Q: What surface does this minibinder cover on its target, the bacterial NGG1p interacting factor NIF3?

The target sequence is: MYLIGCYVPESHLEKVKTALFEKGGGQLGNYDCCAWQTRGTGQFRPLAHSTPFSGETGKIHREDEYKLELICKNDIVGDIIETLIRVHPYETPAYHVIKMETVDIPTSTES

The starting binder is: GLSPEVKELLRSIAKTYMDAVFKKGLTAREAFELVKEAFEELKDYGVSVEDAVKGLREEFKDLPKQPGSERIVESLIDILIKFFQ

Computed backbone of the complex, before any changes:
Amino acid sequence: MYLIGCYVPESHLEKVKTALFEKGGGQLGNYDCCAWQTRGTGQFRPLAHSTPFSGETGKIHREDEYKLELICKNDIVGDIIETLIRVHPYETPAYHVIKMETVDIPTSTES
Amino acid sequence: GLSPEVKELLRSIAKTYMDAVFKKGLTAREAFELVKEAFEELKDYGVSVEDAVKGLREEFKDLPKQPGSERIVESLIDILIKFFQ
Repeated sequence: MYLIGCYVPESHLEKVKTALFEKGGGQLGNYDCCAWQTRGTGQFRPLAHSTPFSGETGKIHREDEYKLELICKNDIVGDIIETLIRVHPYETPAYHVIKMETVDIPTSTES
Repeated sequence: GLSPEVKELLRSIAKTYMDAVFKKGLTAREAFELVKEAFEELKDYGVSVEDAVKGLREEFKDLPKQPGSERIVESLIDILIKFFQ
């Protein structure tokens, strides 16, 4: 299993979720459409393009956005990320992919 | 300086792309398709990528700001740079 996290403006949150669910993201046992989202503030500062000497070129921008998290099976992670990039409103969306460990919980076979 | 024709083309690109994302809810790919022909025309004018980026940033200064607009500006600039390569 992989944990997929990405950052999306509110205007596109539902569109991105729907597209990822349709590709098999967010499936857990007998449940689908499983996701977590939280509103927050992202920030960035654009760097100067082709500047010959260093200096302040821009300011830090702060914008409201959502962090969207969902899980997916190993064999579809490539399709999930390709879909995310395709449906996202940004050309280069911020995202991450985290491998999840499986933990076996011992069970008693005797009662 | 950029010619009046190039400035008008850049203004049209900026407005069309911003409206596609915020008013129509389009993806970056869908919004790019709406301005793709204008990018071809911009390229035919022989404008350097540096001048096109600077001109595009100038046209965005005159557009209404809203949450996400600065990210959309950078998204369109990324597309422009890739298109000119």

A: It covers a patch made mostly of loops, with parts of helices and strands, including target residues H12, K15, F44, E63 and the stretch from V87 to E91. All the structures and outcomes here are computed predictions about the interface, not measurements.

Q: What does the double substitution E30→Y/R71→L do to the binder?

A: It is predicted to diminish binding. E30 in helix 2 forms a salt bridge with target K15, while R71 in helix 4 pairs with target E65 and lies against F44 and Y90. The mutant cannot be placed reliably. Losing the charges may be why, but the two effects cannot be separated.

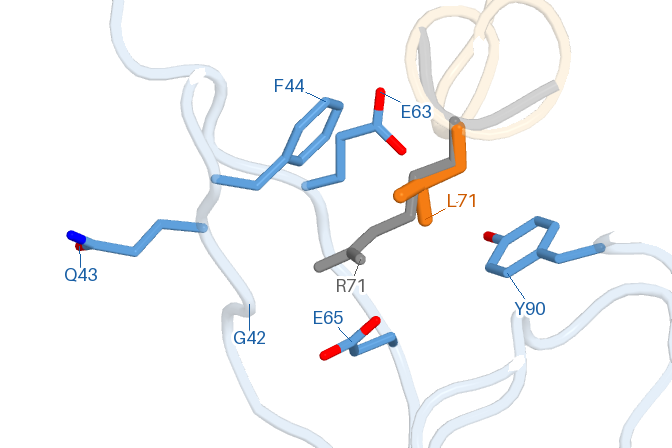
R71→L is overlaid on the earlier pose, with the old side chain gray, the new one orange and target residues including F44, E65 and Y90 blue. The close-ups each come from a single predicted structure, whose polar contacts are dashed; the text counts only contacts that most of the models share.

Q: And T27→S, in the loop before helix 2?

A: A large boost in binding is predicted. Threonine only rests against target V87, whereas serine keeps that contact and hydrogen-bonds to the backbone of target R86. Dropping the methyl group may let the hydroxyl turn into place. Elsewhere, a backbone bond to target E63 passes from binder G68 to S69, and R71 loses its salt bridge. This mutant becomes the parent sequence.

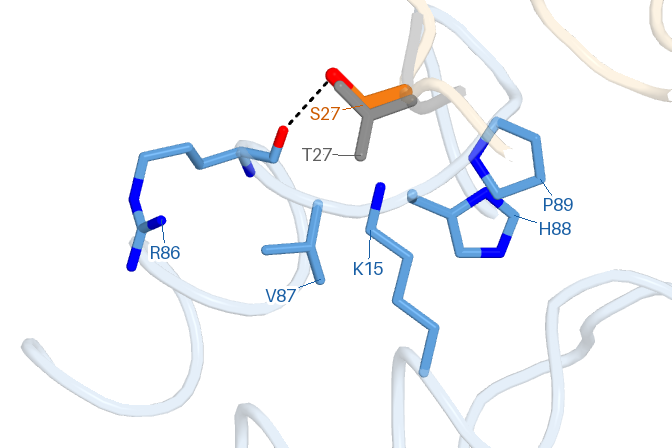
T27→S is shown beside target R86, V87 and H88.

Q: How does I72→V in helix 4 fare?

A: It is predicted to boost binding and is carried forward. Isoleucine touches target P89 and Y90, valine only Y90. The smaller side chain may fit more comfortably, though the contacts alone don't explain the gain.

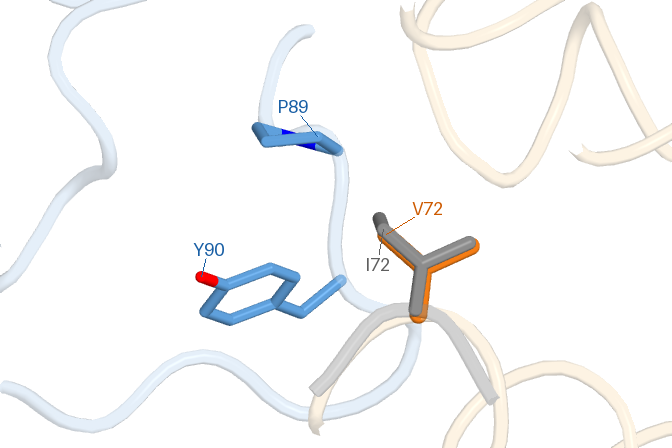
I72→V appears with target P89 and Y90.

Q: What about G68→R/S69→Y, where a loop enters helix 4?

A: Predicted binding diminishes sharply. In the model of the current parent sequence, both residues make backbone hydrogen bonds to target E63. Arginine merely grazes target E63 and Y90, tyrosine finds no lasting partner, and the binder shifts. This turn may have little room for bulk.

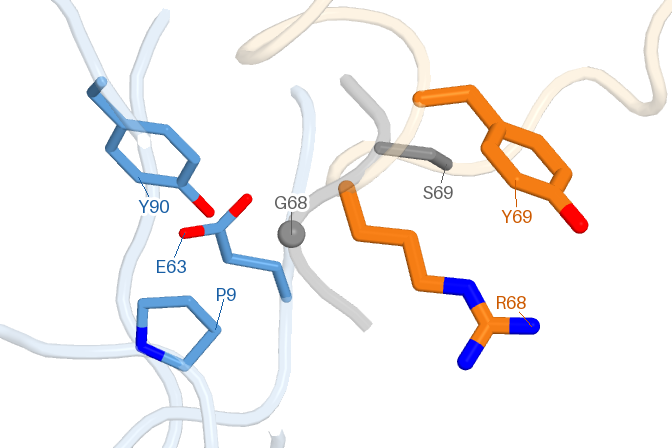
G68→R/S69→Y is drawn with target P9, E63 and Y90.

Q: What happens with L26→R?

A: It is expected to diminish binding greatly. This loop leucine hydrogen-bonds through its backbone to target H12, and with arginine no dependable bound arrangement emerges. A backbone contact doesn't reveal why the side chain matters.

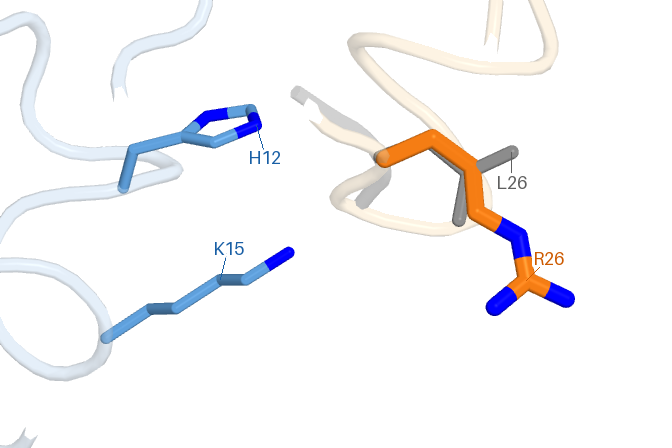
L26→R is overlaid on the earlier pose near target H12 and K15.

Q: And A28→M, in helix 2?

A: Modelled binding diminishes steeply. Alanine sits against target Y90 and shares a backbone-to-backbone hydrogen bond with target H88. With methionine the binder's placement is uncertain, probably because such closely approaching chains leave no space for a long side chain.

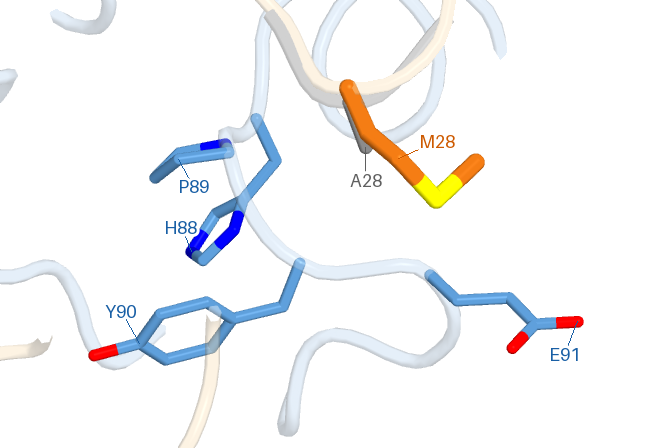
A28→M is shown with target H88, P89, Y90 and E91.

Q: What does I81→F do, late in helix 4?

A: Predicted binding is essentially unchanged. Isoleucine leans on target H49, while phenylalanine makes no consistent contact. Binder R29 gains a salt bridge to target E91, which might compensate. The parent sequence keeps isoleucine.

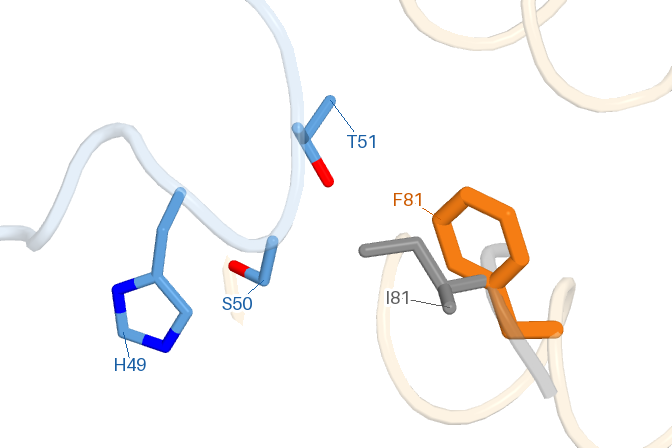
I81→F appears near target H49, S50 and T51.

Q: What if S27→T restores the threonine?

A: That is predicted to diminish binding. Contact with target V87 survives, but the hydrogen bond to the target's R86 backbone disappears. This supports that bond as the source of serine's advantage, and serine stays.

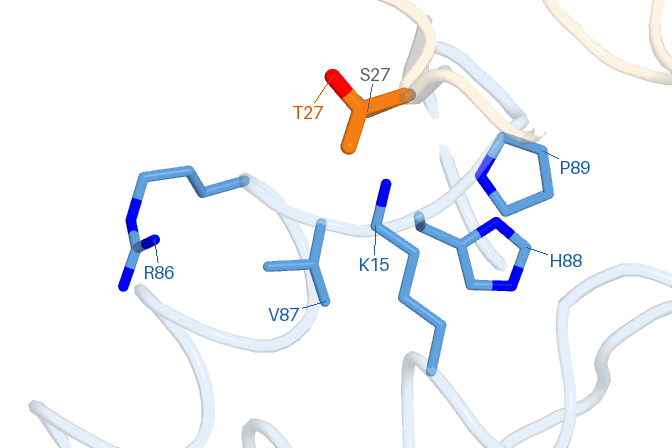
S27→T is drawn beside target R86, V87 and H88.

Q: How about R29→N in helix 2?

A: It leaves computed binding about the same and is not kept. Arginine only brushes target R86, and asparagine only brushes target E91, so neither seems to contribute much.

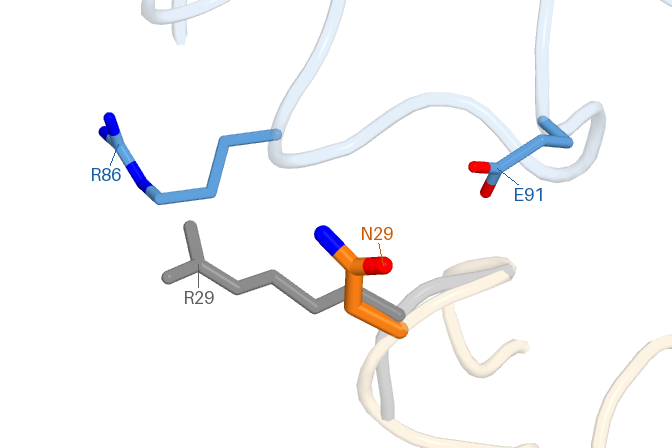
R29→N is shown with target R86 and E91.

Q: And R71→Y?

A: This substitution is predicted to diminish binding severely. Arginine lies against the rings of target F44 and Y90, and the tyrosine mutant has no trustworthy placement. A flexible, positive side chain may suit these aromatics better than a rigid ring, a reading that also fits the earlier mutant containing leucine here.

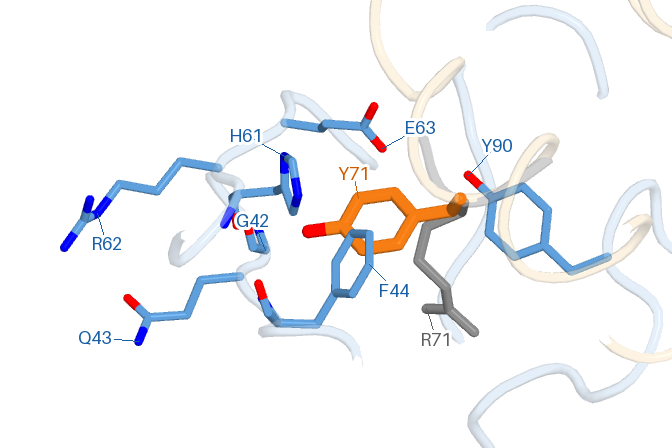
R71→Y is overlaid on the earlier pose among target F44, E63 and Y90.

Q: What comes of R29→E?

A: Binding is strongly diminished in the prediction. Arginine hardly reaches target R86, yet glutamate leaves the complex poorly defined. Since neutral asparagine is tolerated, the likelier problem is the added negative charge, perhaps repelled by target E91.

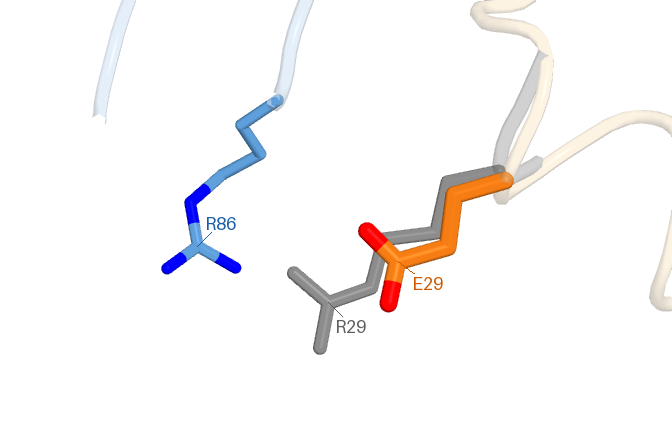
R29→E is overlaid on the earlier pose beside target R86.

Q: What about F22→E/Q66→L?

A: Together they are predicted to diminish binding greatly. F22 in helix 1 rests on target S11, and loop residue Q66 skims target E63. Neither replacement holds a contact, and binder V72 and S75 lose their packing against target Y90 and E91, respectively. Removing the ring may be the greater cost, but neither substitution is seen alone.

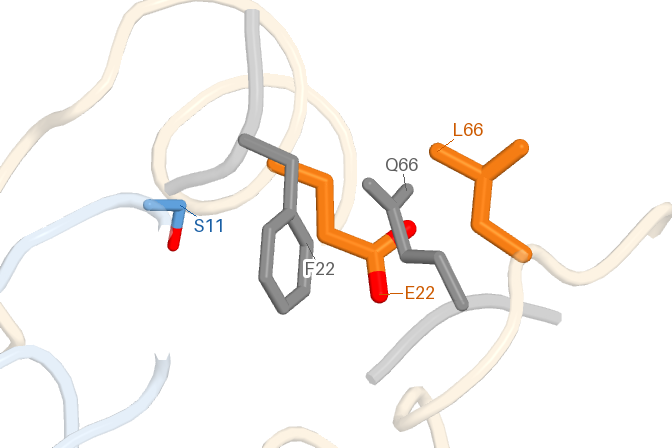
F22→E/Q66→L appears with target S11.

Q: And G68→K by itself?

A: It sharply diminishes predicted binding. Glycine's backbone bond to target E63 gives way to a faint lysine contact with target Y90. The binder moves, and its E74 comes off target F44. As the arginine-containing mutant also shifts, the turn may depend on glycine's small size or backbone freedom.

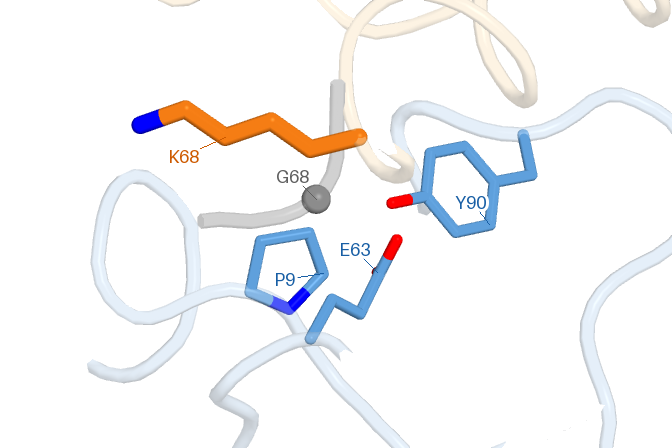
G68→K is drawn with target P9, E63 and Y90.

Q: How does E70→G/I81→E, at opposite ends of helix 4, compare?

A: The pair is predicted to boost binding and joins the parent sequence. E70 touches target F44 and hydrogen-bonds to target H61, but puts its negative charge near target E63. Glycine gives up those side-chain contacts and the likely repulsion while retaining the backbone bond to E63, and binder R71 gains one too. Where I81 simply touches target H49, glutamate adds hydrogen bonds to H49 and the target's S50 backbone. Either substitution could be responsible.

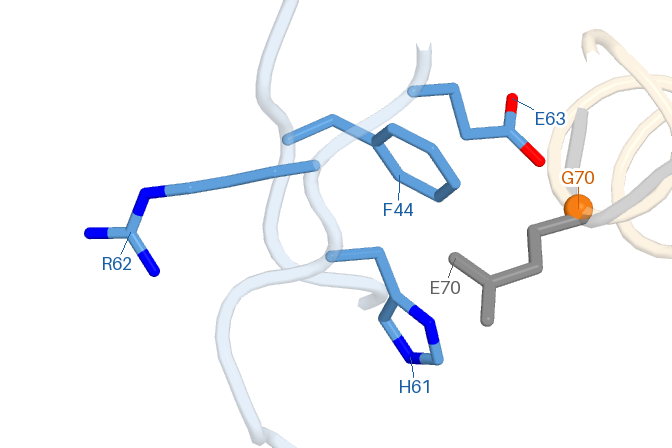
E70→G is shown near target F44, H61, R62 and E63.

Q: What does E81→D do?

A: Predicted binding holds about level. The shorter aspartate still touches and hydrogen-bonds to target H49 but loses the bond to target S50, suggesting that bond adds little. Glutamate stays.

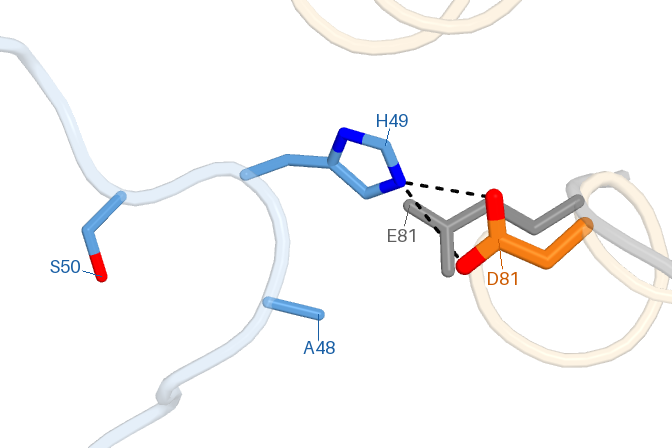
E81→D appears beside target A48, H49 and S50.

Q: And L26→K/E81→V?

A: Little change in binding is predicted, and neither is kept. Lysine preserves leucine's backbone bond to target H12, so positive charge alone seems not to explain the arginine result. Valine loses the contacts with target H49 and S50. Unless lysine offsets that loss, position 81 matters little, which indirectly points to G70 for the earlier gain.

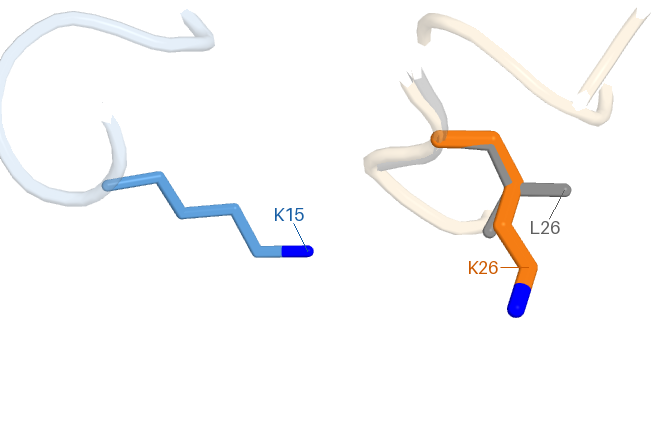
L26→K is drawn with target K15.

Q: Which design is best overall?

A: The mutant carrying T27→S/E70→G/I72→V/I81→E, a combination predicted to boost binding greatly over the start, with a confidently modelled interface.

Its sequence is: GLSPEVKELLRSIAKTYMDAVFKKGLSAREAFELVKEAFEELKDYGVSVEDAVKGLREEFKDLPKQPGSGRVVESLIDILEKFFQ

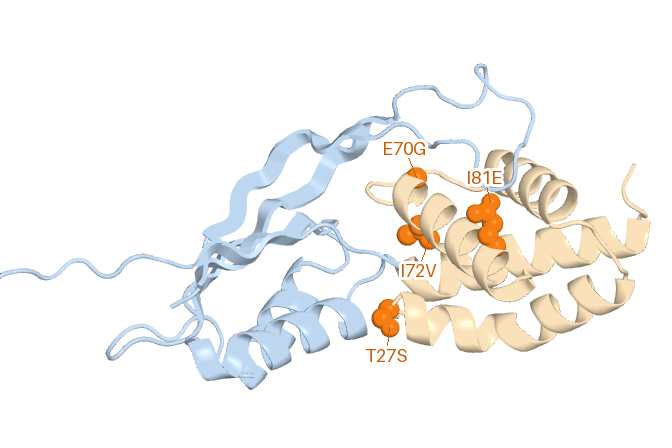
The whole complex shows the target in pale blue and the binder in pale orange, with side chains that differ from the start as orange spheres.

Q: So what does this target want from a binder?

A: The predictions favor small residues where the binder's backbone comes close: serine at 27 to bond with the target's R86 backbone, alanine at 28 against target H88 and Y90, and glycine at 68, and probably 70, near target E63. Along helix 4, they favor arginine at 71 across target F44 and Y90, with a compact valine at 72. The best design also retains F22 on target S11, E30 paired with target K15, and S75, I79 and K82 around target E91, though their separate contributions are unknown.

Binder position 81 appears permissive. The predictions argue against long side chains at 28 or 68, arginine at 26, glutamate at 29 and tyrosine at 71.